The target is a transcription regulator from Actinomycetota with a PadR N-terminal domain, and its partner here is a 72-residue helical minibinder.

Target sequence: MGKAKPGKPGSSCKVLSAVSDKRSMPRRFLQPSIMLLLAEEPAHGYALLDKLVAMGVAEKRLPLPLVYRTLLQLESRRLAGFGFAKPEGRGPARKVYHLTEKGWKELASWAESMQDVKSFACEFQERYETVLKGRKAKE

Starting binder: MTVPELRDLAYAGAGTLEGVERYIAIVEDRQNKIIPIVQTDEATDQERADYRLLQEIYSFLLEEQDIFLANQ

In silico complex, binder last:
Amino acid sequence: MGKAKPGKPGSSCKVLSAVSDKRSMPRRFLQPSIMLLLAEEPAHGYALLDKLVAMGVAEKRLPLPLVYRTLLQLESRRLAGFGFAKPEGRGPARKVYHLTEKGWKELASWAESMQDVKSFACEFQERYETVLKGRKAKE
Amino acid sequence: MTVPELRDLAYAGAGTLEGVERYIAIVEDRQNKIIPIVQTDEATDQERADYRLLQEIYSFLLEEQDIFLANQ
């Protein structure tokens, strides 16, 4: 019953390119994955390491500097911001990142592109299963 | 070794994939030490400047790595 939503020009290509090389998956999907995690709740960068593994974008913890580089890129584009908070009321205040209103709009565009990828993956799997059934029926 | 000295070494070593990957590891190690500091409101101006330069070196090395890997 699912059908592909029309994508914006260029958005399907960006997502398809990332999916076509699973070995580069962490870096290709890192920006939208971090935006999604920040949309779920504000977080400091250390918290993102395990969350990225849990959502399946990485098989093991990415280098912390790579996560912070991505946060800097989001910040420079005004897609993420931060405030300072003291963790558990102790020590110096630390940056806690959040998604901005502009970041929410960008994330929504990514979500539309992800629907296109999901539709393609479903079509691929359906056609593959049909091919397998036809091959088995000729045994 | 200062961060500007590391920058100069990394630029000189980026002529091969092996050099790029070696300096990625070195720059990541330096960033691991400074990130806890610069994510606080108590970091000095020097520490913040060092962090900015480390981020520039890191971005350069990652882009060079992408180029080398695309040409293999």

The site spans a helical surface, bearing the target's R27, L64, P65, L66, Y68, R69 and L72, and a region of strands and loops that includes F84, P92, A93, R94, K95 and Y97. The binder meets it with its second and third helices and the loop between them. All structures here are computed, and the effect of each substitution is inferred from those predictions, without measurement.

The first design, P36D+Y51E, is predicted to bind about as well as the start. The binder's Y51 only grazes the target's Y68, whereas glutamate packs against it and forms a hydrogen bond. Aspartate at 36 just brushes the target's R94. These contacts bring no net gain, and the start remains the running best.

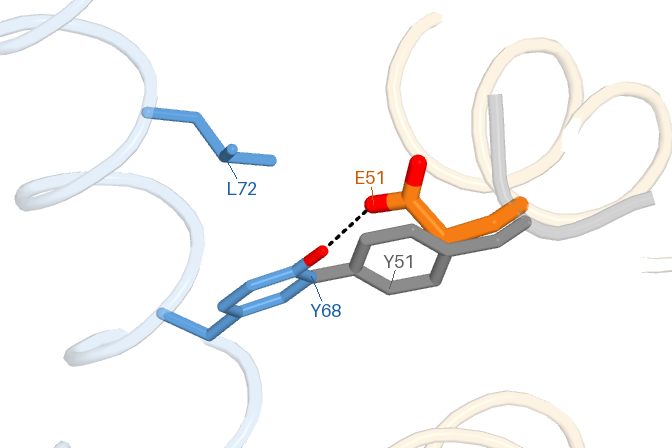
Y51E beside the target's Y68 and L72, with the old side chain gray, the new one orange and target residues blue. These views use one predicted model apiece and draw its polar contacts as dashes; the description keeps to bonds found in a majority of the models.

With Q39Y+Q55N+L62F, predicted binding is worse. Tyrosine at 39 lies against the target's Y68, K95 and Y97 but gives up glutamine's hydrogen bond to Y97. The shorter asparagine at 55 hardly reaches the target's L72, and phenylalanine at 62 trades R69 for R27 and L66. The binder's Q65 gains a hydrogen bond to R27, apparently too little to compensate.

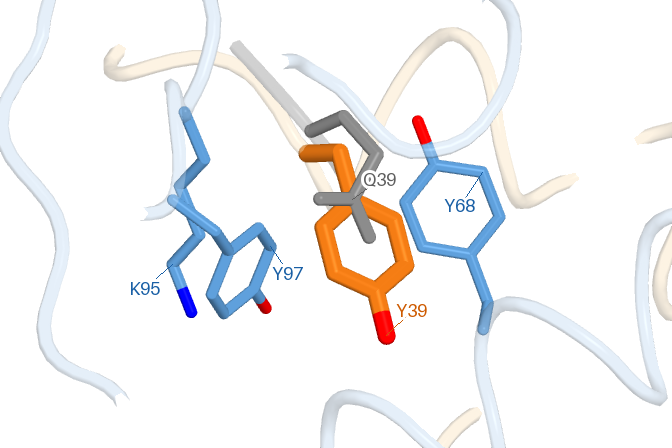
Q39Y with the target's Y68, K95 and Y97.

P36G+Y58R is predicted to bind far worse, and no reliable pose emerges. The binder's Y58 covers the target's P65, L66 and R69, so arginine would replace a broad aromatic contact with a positive charge beside another. Glycine at 36, a position without steady contact, could also loosen the second helix.

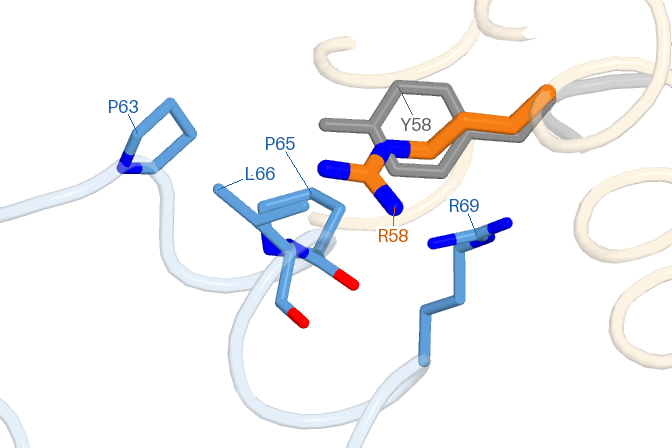
Y58R laid onto the earlier pose, near the target's P65, L66 and R69.

V20A+Q55M is predicted to bind better and becomes the running best. Glutamine at 55 packs only on the target's L72, while methionine also reaches Y68 and R69. Its flexible, nonpolar chain plausibly suits this patch of ring and aliphatic carbons. The binder's D41 also gains a hydrogen bond to the backbone of the target's A93. Position 20 stays clear of the target, making methionine the likelier contributor, though it is not tested alone.

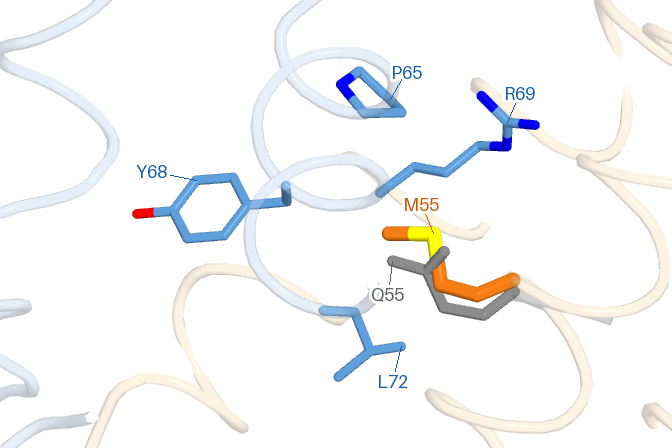
Q55M among the target's Y68, R69 and L72.

Q39N+T40V yields a design predicted to bind worse. Asparagine keeps the backbone hydrogen bond to the target's K95 and bonds to Y68 in place of Y97; valine, like threonine, rests on P92. Elsewhere, the binder's D41 loses its added bond to A93 and its L62 leaves the target's R27, suggesting a less favorable fit.

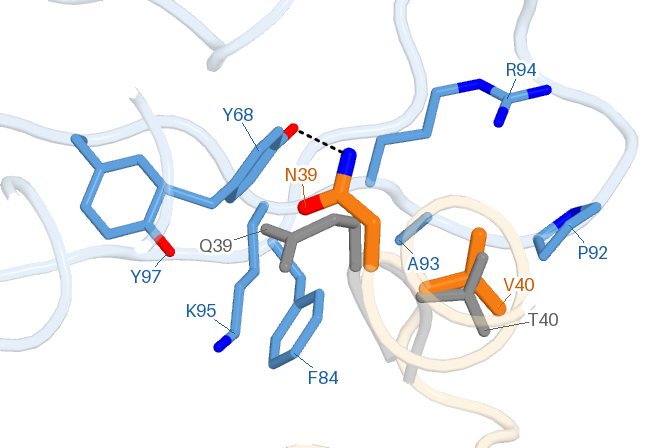
Q39N+T40V with the target's Y68, P92, K95 and Y97.

For Q31W+R52N+M55Y, the prediction is far worse binding, with no dependable placement. Large rings replace the glutamine on the target's P65 and the methionine between Y68, R69 and L72, and may crowd both spots. Asparagine also removes the charge with which the binder's R52 pairs with the target's E75.

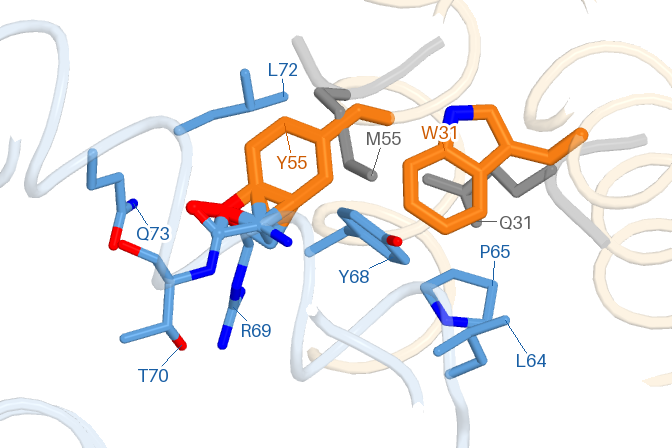
M55Y and Q31W near the target's P65, Y68, R69 and L72.

T40N+R52K is predicted to bind worse. Asparagine still packs on the target's P92, but lysine, despite its charge, does not preserve the salt bridge to E75. The binder's Q39 and D41 lose side-chain hydrogen bonds, and its R48 comes close to the target's K95, where like charges may repel.

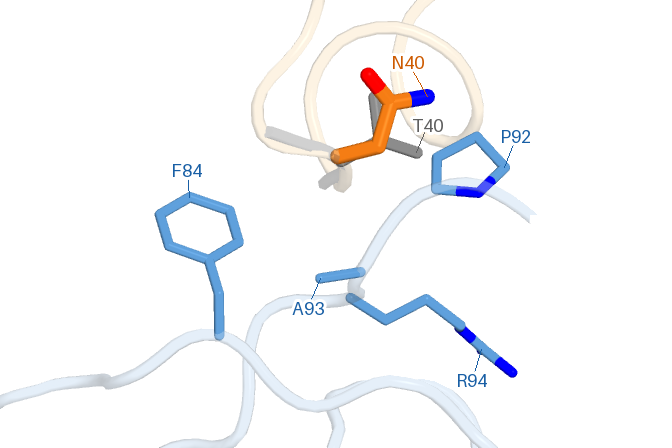
T40N beside the target's P92 and A93.

Predicted binding is far worse for Q31E+I35L+Q65M, which finds no convincing pose. Glutamate puts a charge where glutamine meets the target's nonpolar P65, and leucine reshapes the side chain lying across P65 and Y68. Methionine replaces a glutamine that only skims the target's R27. The cost cannot be assigned to any one of them.

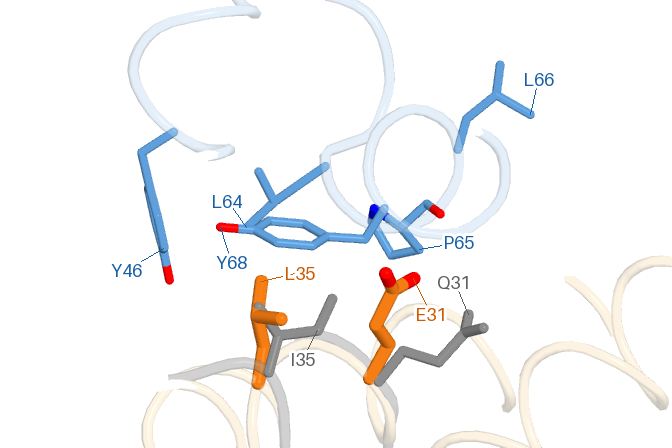
I35L and Q31E laid onto the earlier pose, near the target's P65 and Y68.

The design with E28T+Y58N+L62W is predicted to bind far worse, its position on the target left uncertain. Shorter side chains replace the glutamate on the target's P63 and P65 and the tyrosine over P65, L66 and R69, probably uncovering much of this surface. Tryptophan may also be too large for leucine's place against R27 and R69.

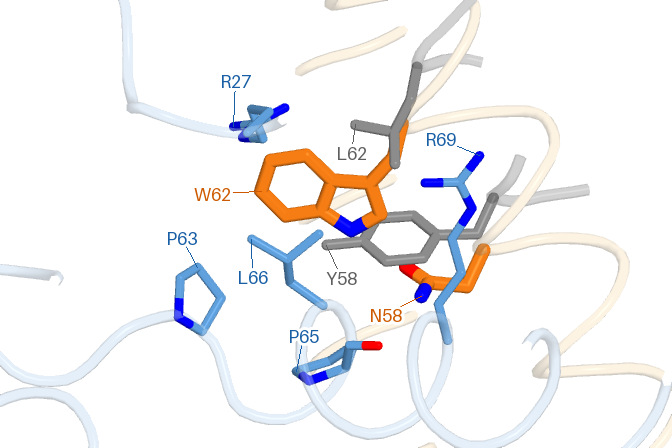
Y58N and L62W with the target's R27, P65, L66 and R69.

I35V+E42V gives far worse predicted binding. Valine at 35, one carbon shorter than isoleucine, keeps the target's Y68 but loses P65, and the binder's L62 slips off R27. Valine at 42 still meets the target's P92. The lost nonpolar packing at 35 is a plausible cause, although two substitutions are involved.

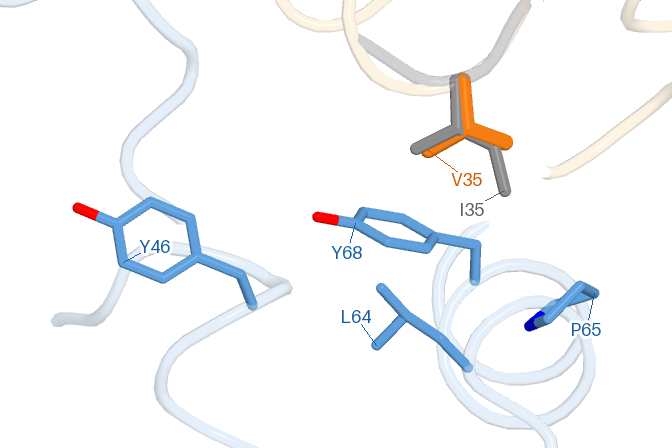
I35V beside the target's P65 and Y68.

Y51T+L62H is predicted to bind far worse. In the running best, the binder's Y51 packs on the target's L72, which threonine does not reach. Histidine makes only glancing contact with R27 and R69, whose carbon stems probably suit leucine better. The binder also loses the hydrogen bond from its S59 to R69 and the salt bridge from its D66 to R27.

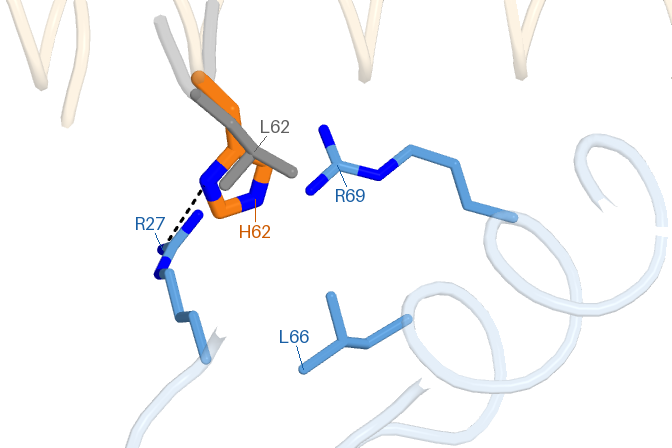
L62H with the target's R27, L66 and R69.

Q39A+T44S+E64K produces a design predicted to bind better, and all three substitutions are carried forward. Alanine retains the packing on the target's Y68 and the backbone bond to K95, so glutamine's bond to Y97 appears dispensable. Binder positions 44 and 64 have no steady contact before or after, and the contacts do not explain the gain.

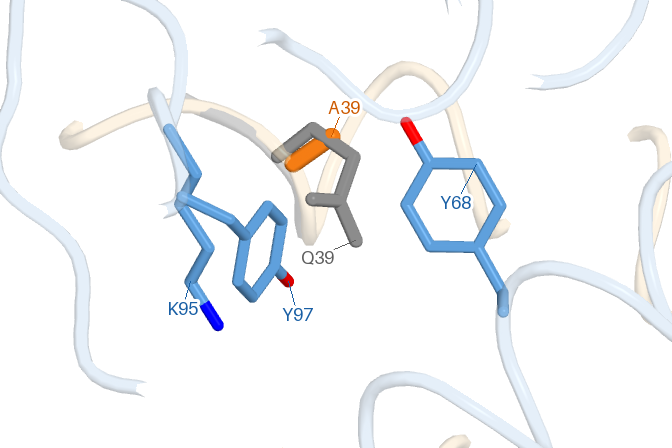
Q39A with the target's Y68, K95 and Y97.

With N32F+A39K+D41Y, the binder is predicted to bind far worse and has no trustworthy pose. Phenylalanine adds bulk where asparagine meets the target's P65, and lysine brings positive charge toward K95. Tyrosine replaces an aspartate that fits against the target's F84 and bonds to the backbone of A93. Any of these could disturb the fit.

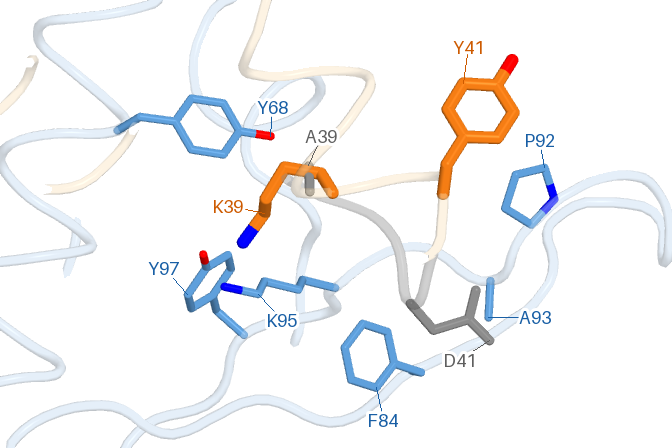
A39K and D41Y laid onto the earlier pose, near the target's F84, A93 and K95.

I35V+D41E+L62Y is predicted to bind far worse, with no well-defined complex. Valine again shortens a side chain that now touches the target's L64, P65 and Y68. Glutamate keeps aspartate's charge but may overshoot the A93 backbone, and tyrosine puts a ring in leucine's place beside R27 and R69.

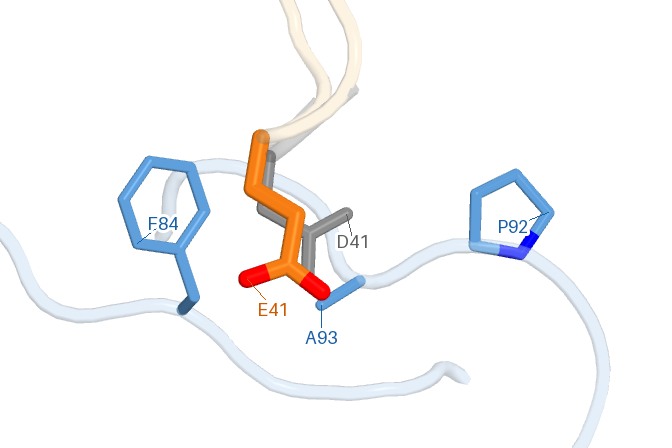
D41E with the target's F84, P92 and A93.

Q31L+A39D is predicted to bind better and takes over as the running best. Leucine offers the target's P65 a nonpolar partner in place of glutamine, and the binder's I35 extends its packing to the target's Y46. Aspartate keeps alanine's contacts and adds a hydrogen bond to Y68. Asparagine makes that bond too, in a design predicted to bind worse, so aspartate's negative charge near the target's R94 and K95 may matter more. Neither substitution is tested alone.

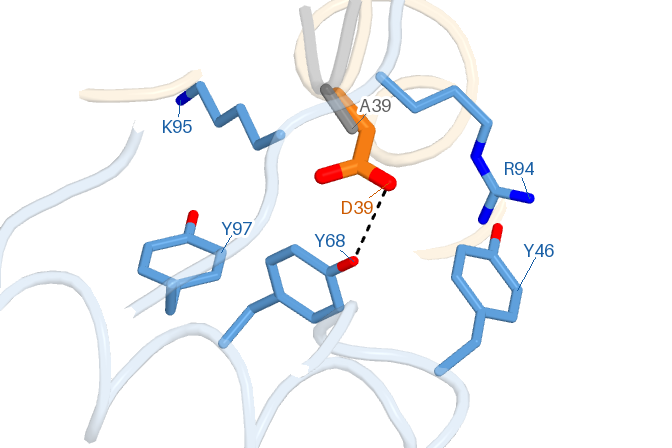
A39D among the target's Y68, R94, K95 and Y97.

D39E+E42M leaves predicted binding essentially unchanged and is not kept. Glutamate preserves the negative charge and the backbone bond to the target's K95 but loses contact with Y68, a further hint that the bond to Y68 is not decisive. Methionine at 42 rests on the target's P92 as its predecessor does.

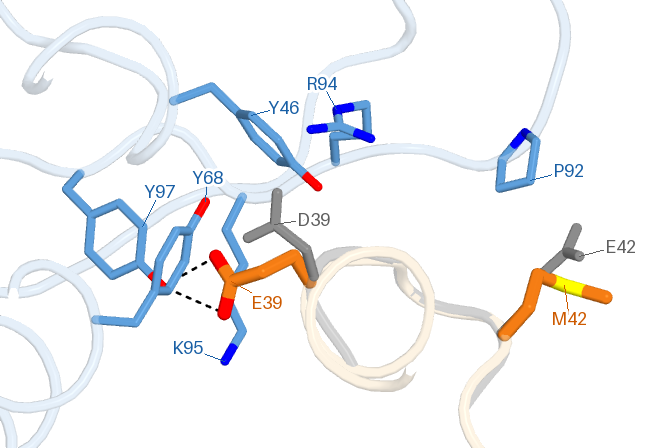
D39E+E42M with the target's Y68, P92 and K95.

The best design overall carries V20A+Q31L+Q39D+T44S+Q55M+E64K relative to the start. It is predicted to bind far better, with a confidently modelled interface.

Final binder: MTVPELRDLAYAGAGTLEGAERYIAIVEDRLNKIIPIVDTDEASDQERADYRLLMEIYSFLLEKQDIFLANQ

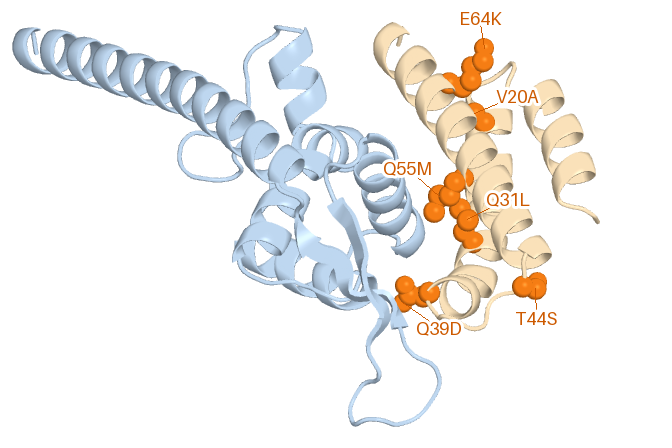
The final complex, with the target pale blue, the binder pale orange and side chains that differ from the start as orange spheres.

Against this target, the predictions favor close nonpolar packing over the surface from P65 to L72. The binder supplies it with leucine at 31, isoleucine at 35, methionine at 55 and tyrosines at 51 and 58. They also favor leucine at 62 against the target's R27 and R69, with the binder's S59, Q65 and D66 as polar partners for those arginines. Toward the target's strands, backbone hydrogen bonds run from binder positions 39 and 41 to K95 and A93. A small or acidic side chain suits 39, and aspartate is best retained at 41.

The predictions disfavor designs that reshape binder position 35, remove the ring at 58, put a ring at 62, replace T40 or R52, or bring positive charge toward the target's K95. Each of these lessons comes from substitutions made in combination, so the overall pattern is firmer than the verdict on any single residue.